A tryptophan sits in a loop at one edge of this site on a phosphoribosyltransferase from Acetobacteraceae. A helix, short strands and neighbouring loops make up the rest of the surface, which an 88-residue minibinder faced with its second and third helices.

Target sequence: MSTLPFWQTFAPDVALKPPYTDRYRVQVGNRHLDLPLRVLPRKDRAVSSLLVNQTSFEVMDVLCGELVAIARSLQPDLIVGMPTLGLGLAAAVARGCGLARYVPLSTSRKFWYDEALSAPLSSITSPDNVKNLYLDPNLLPLLKSAQKIIIVDDVVSTGQSLAAGVNVLAAAEVSPCAALCVMTQSDRWKDRFSFPVLSCFSSPLFERVQDGWVEQKSVS

Starting binder: MAERMTPEEREDLRQLKEQAEKQRETSSHSDSSQLAMVALILQNGIEDPEADFEAVGRVALRLARQHLADSPERRELLERFEERLKRR

This is the structural model for those sequences.
């Protein structure tokens, strides 16, 4: 029947053994979630993949519950969401923290947007298409009045997207006190930020072996 | 209805917080910053008389697995939290 093999239900509480073939199993709270492995252009490397906007509501609710639990312990007064897959998460986190709203960043420029409240956002999949990340100037008073800002995204890997969000906030003369995401991937994001990046789980890079894939050791 | 943490569970959080703070002393700047936030989160759970064990204990377990160096002491604490979470 279904053609949706990933992100729709939780996996059994049984460890997978390396080498992996098509998936990596992560722990989310007291549940397990299978992530597909995606081969990188190098072909001798892979990453696990999570597209949060394609999860079932069963999976989404568990992911958001974990994010809310972390966020509430920090007592934020404003949540900023990274486009596009971070927006739904940011809305859920803000709501779970009892906030009346959140602040989205956008890659789509409205005619009233100001280039002074923007930063470049490079696309790895389309290096010829330089995109910008924007803050709607109408939302600036919310940022200026906030004391504890958490920026939310779905996955932090290289940290480039998150850095662009920080640069937009810096143009508004504010800084987040933490970033929150569902997954950190590899350790390439480390040491890029003056604030901690917290996550529901971490996933390594993978390297090819004869019978599949194994976790690549961290090399910092 | 969420269940409140027991005094024993609060003491286990204190022990995890102490491990995070001790580990900071030998950690890189980035790892020390992450551990400082972990310690802060654990302290907030310890100080909150209304703390919900399912929420706070789950966060504590995840953060300890992600950030604390493996040790017999850590393994014992995490095992207790994990068992309690399964029972709730």
């Amino acid at each position: 029947m279904s053609t949706l093999p990933f992100w729709q239900t939780f996996a059994p509480d049984v460890a997978l053994k390396p080498p992996y073939t098509d998936r990596y199993r992560v722990q989310v709270g007291n549940r397990h979630l299978d992530l597909p492995l995606r081969v990188l252009p190098r072909k001798d490397r892979a990453v696990s993949s999570l597209l949060v906007n394609q999860t079932s509501f069963e999976v989404m609710d568990v992911l958001c519950g974990e994010l809310v639990a972390i966020a509430r312990s920090l007592q934020p007064d404003l949540i900023v969401g990274m486009p596009t897959l971070g927006l739904g998460l940011a809305a859920a986190v803000a709501r779970g923290c009892g906030l009346a709203r959140y602040v989205p960043l956008s890659t789509s420029r409205k005619f009233w947007y100001d280039e002074a409240l923007s930063a470049p956002l490079s696309s790895i999949t389309s290096p010829d298409n330089v995109k910008n990340l924007y803050l709607d100037p109408n939302l600036l008073p919310l940022l200026k009045s906030a004391q504890k800002i958490i920026i939310v995204d779905d996955v932090v890997s290289t940290g480039q997207s998150l850095a662009a969000g920080v640069n937009v906030l810096a143009a508004a003369e504010v800084s987040p006190c933490a970033a929150l995401c569902v997954m950190t991937q590899s350790d390439r994001w480390k040491d890029r930020f003056s604030f901690p990046v917290l996550s529901c789980f971490s996933s390594p890079l993978f390297e090819r072996v004869q019978d599949g894939w194994v976790e690549q050791k961290s090399v910092s | 209805m969420a269940e409140r943490m027991t005094p024993e569970e609060r003491e286990d959080l204190r022990q995890l917080k102490e491990q995070a703070e001790k580990q900071r002393e030998t950690s890189s700047h980035s790892d020390s910053s992450q551990l400082a936030m972990v310690a802060l989160i654990l302290q907030n759970g310890i100080e909150d008389p209304e703390a919900d064990f399912e929420a706070v204990g789950r966060v504590a377990l995840r953060l300890a697995r992600q950030h604390l160096a493996d040790s017999p002491e850590r393994r014992e604490l995490l095992e207790r939290f994990e068992e309690r979470l399964k029972r709730r």

All structures and outcomes here were computed rather than measured, so they are plausible but untested predictions.

At the start, the binder's helix 2 laid Gln34 against that tryptophan, Trp189, and Met37 against the target's Leu74, Pro196 and Leu198. Helix 3 ran past the target's Ile70 toward Cys200 and Gln27. Each variant was built on the best design so far and compared with it.

## Arginine at 34

For Q34R, the predicted outcome was essentially no change in affinity. Gln34 had touched the target's Trp189 and Pro196 and hydrogen-bonded to the Val197 backbone. In a shifted pose, arginine bonded to the target's Phe193 backbone and lay against Phe195 and Pro196. The trade appeared even, and glutamine stayed.

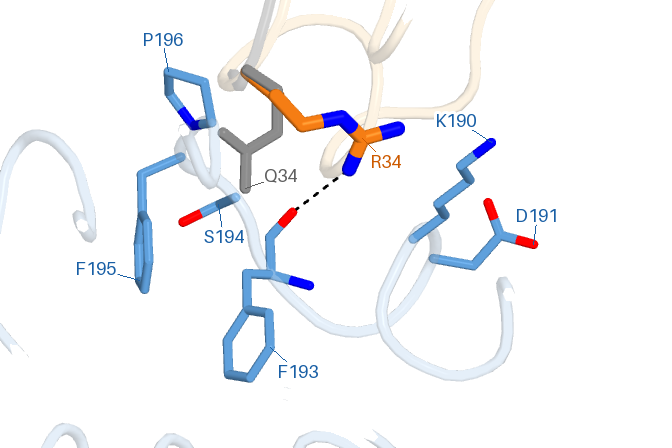
Q34R near target Phe193, Phe195 and Pro196, with the old binder laid onto the new pose, the old side chain gray, the new one orange and target residues blue. Here and below, any dashes link polar atoms that lie close in one sampled model; the text goes by what most predictions agree on, which may be fewer bonds.

## Aspartate at 55

With A55D, the binder's computed affinity stayed about where it was. Neither side chain at this helix 3 position made lasting contact with the target, and the variant was set aside.

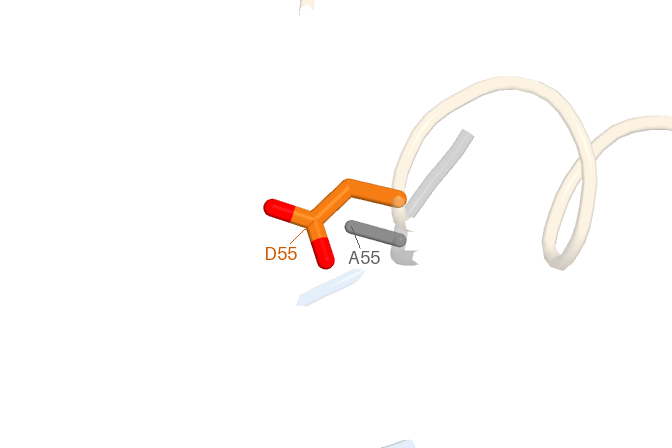
A55D, with no target residue close enough to draw.

## Valine at 62

The binder bearing R62V was predicted to stick far better than the starting design. Both side chains rested on the target's Cys200, but compact, nonpolar valine may have let helix 3 settle more snugly. Binder Arg65 and Gln66 gained hydrogen bonds to the target backbone at Gly29 and Ser199, although binder Ser30 and Asn44 lost theirs elsewhere. R62V was carried forward.

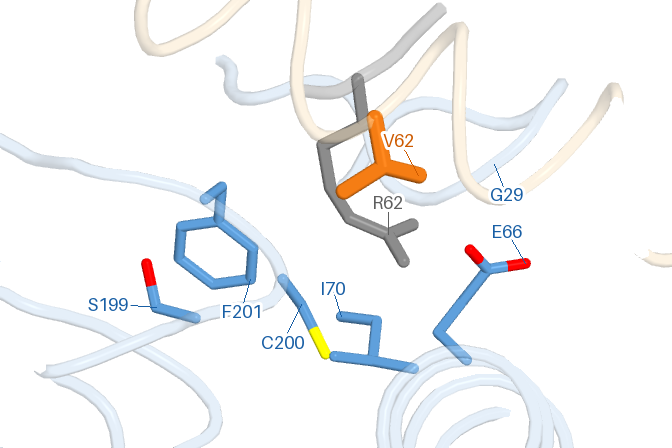
R62V beside target Ile70, Ser199 and Cys200.

## Aspartate at 55, alanine at 59

Carrying A55D+V59A, the binder was expected to attach more firmly. This time Asp55 formed a salt bridge with the target's Arg72. Ala59 kept valine's contact with target Ile70 but gave up Ala69, and binder Leu63 reached target Leu198. Since aspartate alone had done little in the starting design, its bridge may have depended on the smaller residues at 59 or 62. Both mutations were kept.

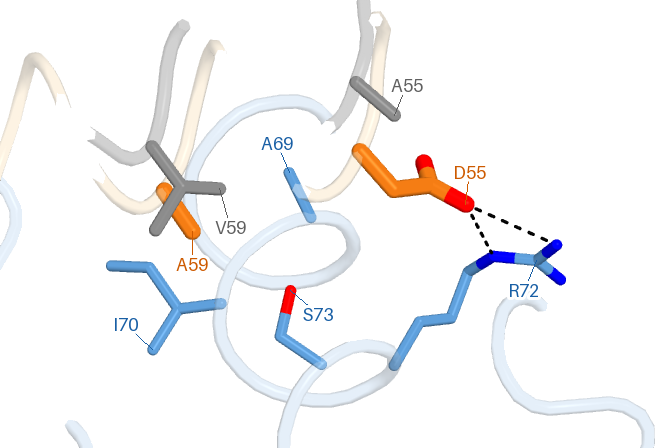
A55D+V59A beside target Ala69, Ile70, Arg72 and Ser73.

## Aromatics at 62 and 66

For V62W+Q66Y, the prediction was a large loss of affinity. Val62 had covered the target's Cys200, while Gln66 hydrogen-bonded to Ser199 and Cys200 and touched Phe201. The variant could not be placed reliably, perhaps because two bulky rings crowded this stretch.

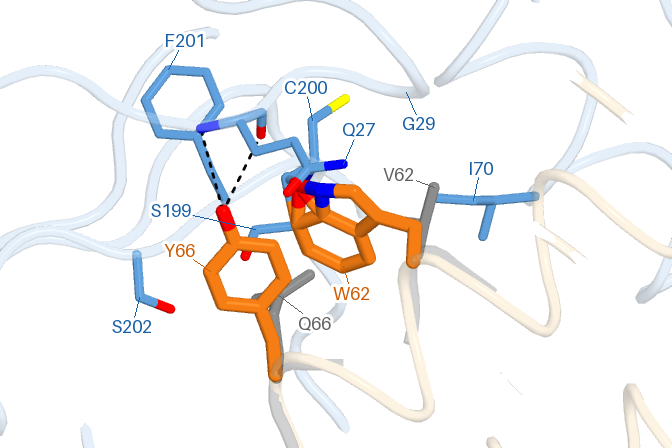
V62W+Q66Y with target Ser199, Cys200 and Phe201.

## Glutamates at 55 and 86

With D55E+K86E, modelled affinity fell. The longer Glu55 preserved the salt bridge to target Arg72. In helix 4, Glu86 only grazed the target's Asn30, where lysine had had no regular partner. These contacts did not explain the loss.

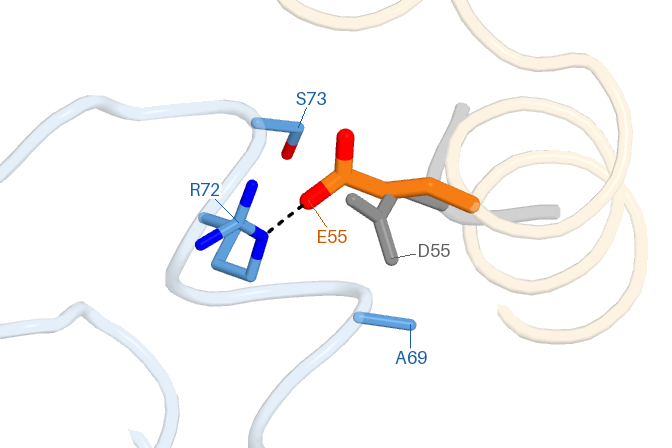
D55E beside target Ala69, Arg72 and Ser73.

## Aspartate at 33, serine at 54

The binder bearing S33D+E54S was predicted to stick about as well as the best design so far. Ser33 had brushed the target's Phe195 and Pro196, and aspartate brushed only Pro196. Ser54 lost glutamate's faint contact with target Ala69. Little changed at the interface, and neither mutation was kept.

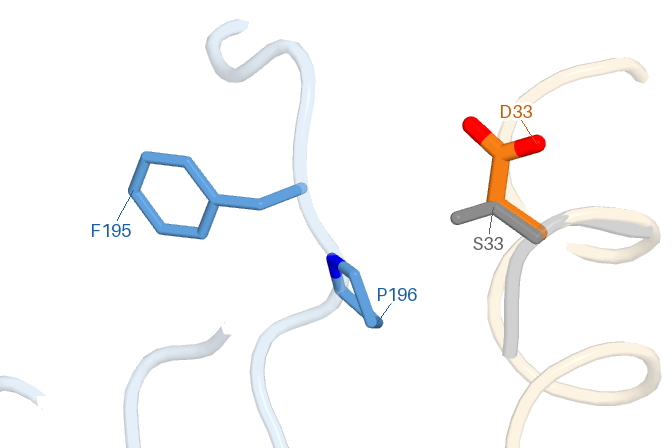
S33D near target Phe195 and Pro196.

## Glutamate at 37, lysine at 65

Carrying M37E+R65K, the binder was expected to attach far less firmly, and no dependable pose emerged. Met37 had sat among the target's Leu74, Pro196 and Leu198, and Arg65 against its Gln27. Burying a charge among nonpolar groups was probably costly, though lysine may have contributed too.

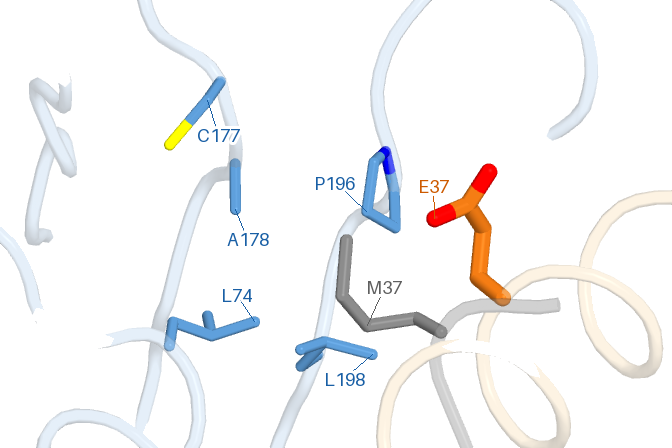
M37E with target Leu74, Pro196 and Leu198.

## Isoleucine at 54, leucine at 65

For E54I+R65L, the predicted result was a loss of affinity. Ile54 dropped the slight contact with target Ala69. Leu65 still leaned on target Gln27, but neighbouring binder Gln66 lost its hydrogen bond to the target's Cys200 backbone. Nonpolar contact alone may not have replaced arginine's reach and polar tip.

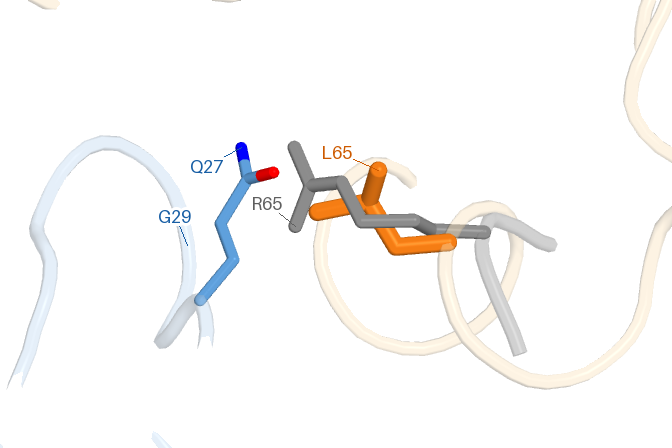
R65L beside target Gln27 and Gly29.

## Tyrosine at 63, glutamate at 86

With L63Y+K86E, computed affinity fell sharply and the binder's placement became uncertain. Leu63 had nestled against the target's Ile70 and Leu198, whereas Lys86 had no steady partner. A poor fit for the larger tyrosine seemed the likelier cause, but K86E was never tested alone.

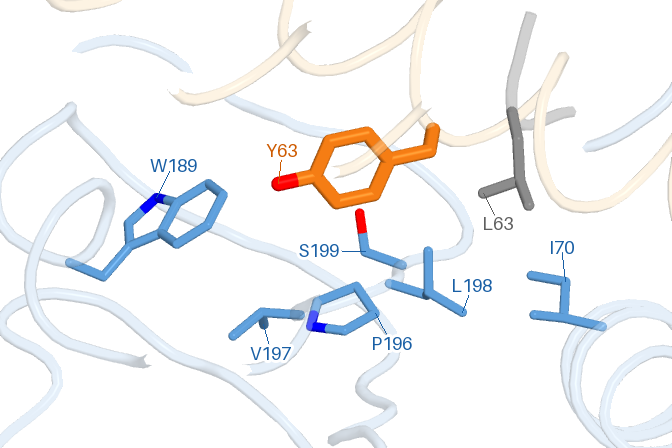
L63Y with target Ile70, Val197 and Leu198.

## Arginine at 33, histidine at 56

The binder bearing S33R+V56H was predicted to stick better than the best design so far. Where serine had hardly reached the target, Arg33 hydrogen-bonded to its Phe193 backbone and lay along Ser194 and Phe195. His56 rested on target Ser73, which valine had only skimmed. Either larger side chain could have helped by extending the interface, and both were carried forward.

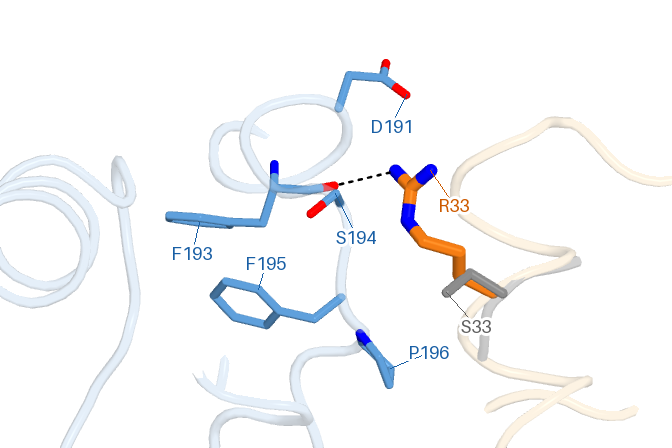
S33R beside target Phe193, Ser194 and Phe195.

## Asparagine at 30, glutamate at 59

Carrying S30N+A59E, the binder was expected to hold far less firmly, and it had no trustworthy pose. Ser30 had touched the target's Lys190, and Ala59 its Ile70. Forcing a long, charged glutamate against isoleucine was a plausible cause, though the asparagine's effect could not be separated.

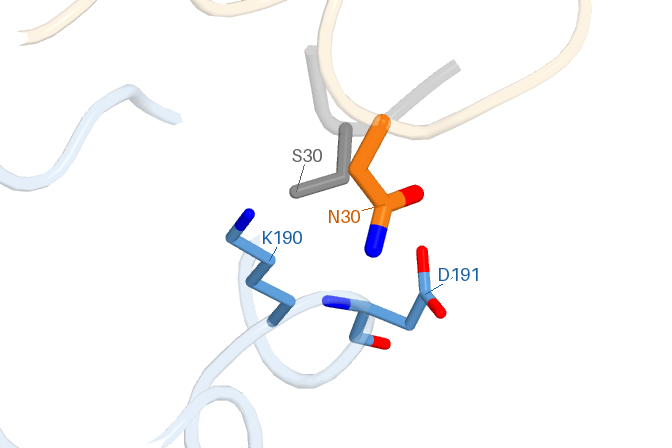
S30N near target Lys190 and Asp191, with the variant laid onto the earlier design's pose.

## Lysine at 33, aspartate at 65

For R33K+R65D, the prediction was lower affinity. Lys33 kept the contacts with target Phe193 and Ser194 but lost Phe195. Arg65 had touched target Gln27 and bonded to the Gly29 backbone, and Asp65 did neither. Aspartate's short, negatively charged side chain was probably a poor stand-in for a long hydrogen-bond donor.

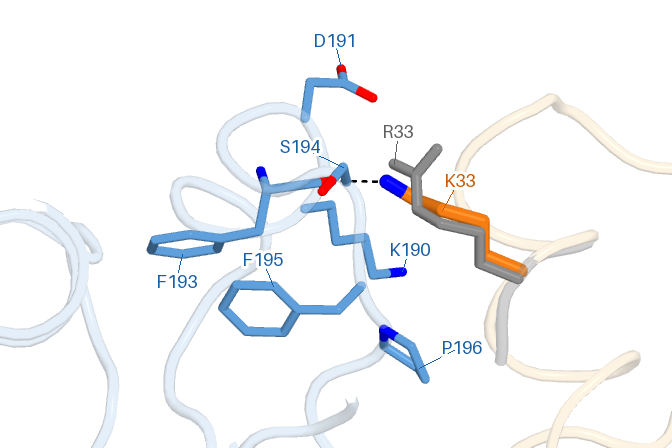
R33K beside target Phe193, Ser194 and Phe195.

## Alanine at 30, arginine at 34

With S30A+Q34R, modelled affinity stayed roughly level. Position 30 moved its contact from target Lys190 to Asp191, and this time Arg34 reproduced glutamine's contacts with Trp189, Pro196 and Val197. Binder Asp31 lost its salt bridge to target Lys190, while binder Met37 picked up target Ala178. Gains and losses apparently cancelled, and neither mutation was kept.

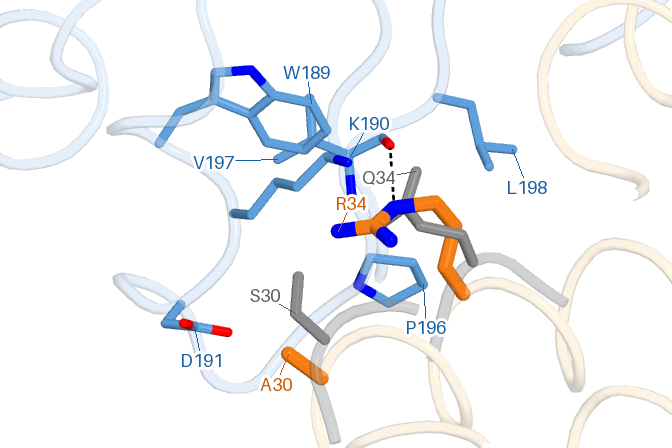
S30A+Q34R near target Trp189, Lys190, Asp191 and Pro196.

## Phenylalanine at 40, alanine at 65

The binder bearing L40F+R65A was predicted to stick worse than the best design so far. In helix 2, Phe40 pressed on the target's Leu74, which leucine had scarcely reached. Ala65, however, lost both target Gln27 and Gly29, which probably outweighed anything the ring added.

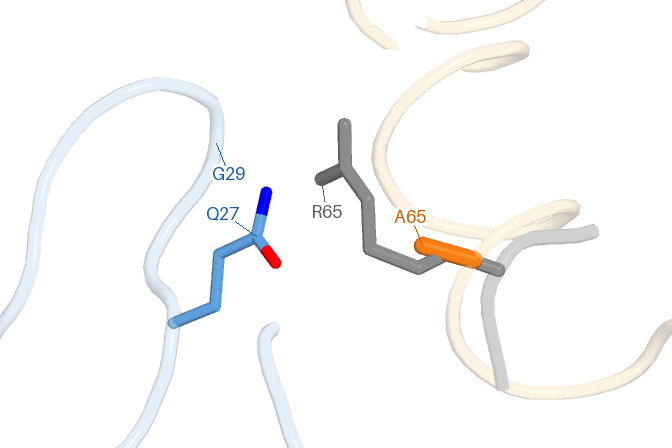
R65A near target Gln27 and Gly29.

## Glutamine at 37, threonine at 44

Carrying M37Q+N44T, the binder was expected to attach much less firmly. Gln37 touched the same target residues as methionine (Leu74, Pro196 and Leu198), but a polar amide probably suited them poorly. Farther along helix 2, Thr44 lost asparagine's hydrogen bond to the target's Ser73 backbone. Either change could have mattered.

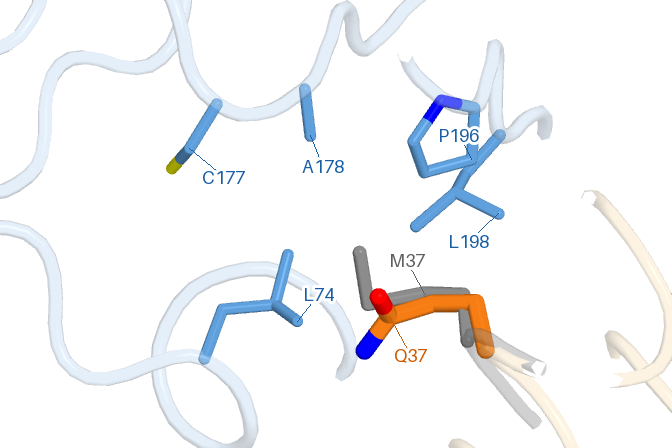
M37Q among target Leu74, Pro196 and Leu198.

## Leucine at 33, isoleucine at 59

For R33L+A59I, the predicted outcome was weaker binding. Leu33 still lay on target Ser194 and Phe195 but gave up the hydrogen bond to Phe193. Ile59 touched target Ala69 as well as Ile70, yet binder Asp55, Arg58 and Leu63 each lost a packing contact, suggesting that the extra bulk nudged helix 3 outward.

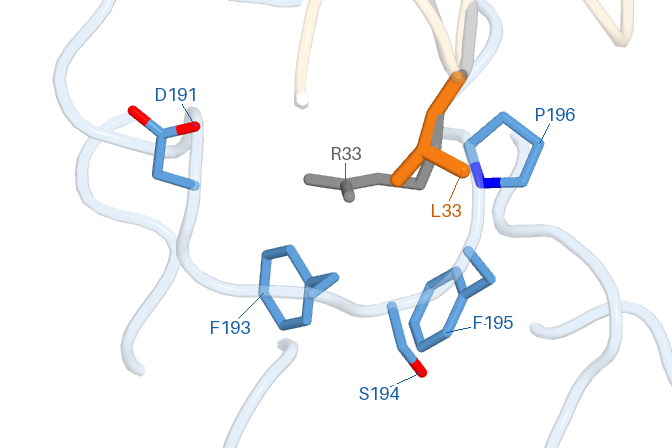
R33L beside target Phe193, Ser194 and Phe195.

## What this target wants

The best design overall carried S33R+A55D+V56H+V59A+R62V and was predicted to bind far better than the start, with a confidently modelled interface.

Final binder: MAERMTPEEREDLRQLKEQAEKQRETSSHSDSRQLAMVALILQNGIEDPEADFEDHGRAALVLARQHLADSPERRELLERFEERLKRR

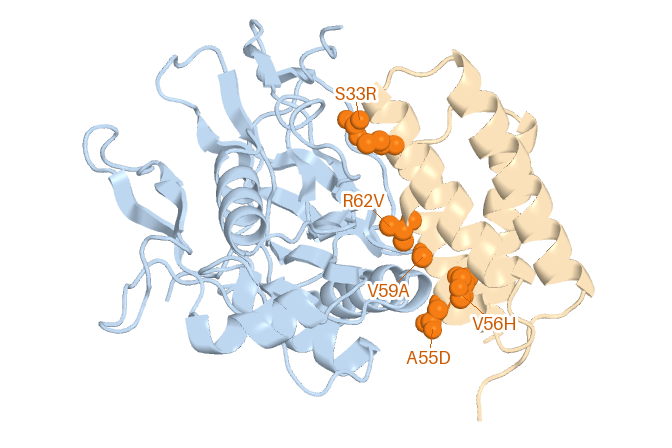
The whole final complex, with the target pale blue, the binder pale orange and side chains that differ from the start as orange spheres.

At the centre, the predictions favored nonpolar binder side chains of modest size: Met37 and Leu63 against the target's Ile70, Leu74, Pro196 and Leu198, a small Ala59 over Ile70, and Val62 on Cys200. Only the valine's benefit was isolated, so the other preferences were inferred from paired mutations.

Around that centre, they favored polar groups able to reach the target's backbone. Binder Arg33 bonded to Phe193, Gln34 to Val197, Asn44 to Ser73, Arg65 to Gly29, and Gln66 to Ser199 and Cys200, with arginine also tolerated at 34. Binder Asp31, Asp55 and Arg58 met opposite charges on the target's Lys190, Arg72 and Glu66, while binder Ile41 and His56 covered its Ser73.

The predictions disfavored variants with polar or charged residues at binder position 37, glutamate or isoleucine at 59, or large aromatic rings at 62, 63 and 66. Every variant that replaced Arg65 was also predicted to bind more weakly.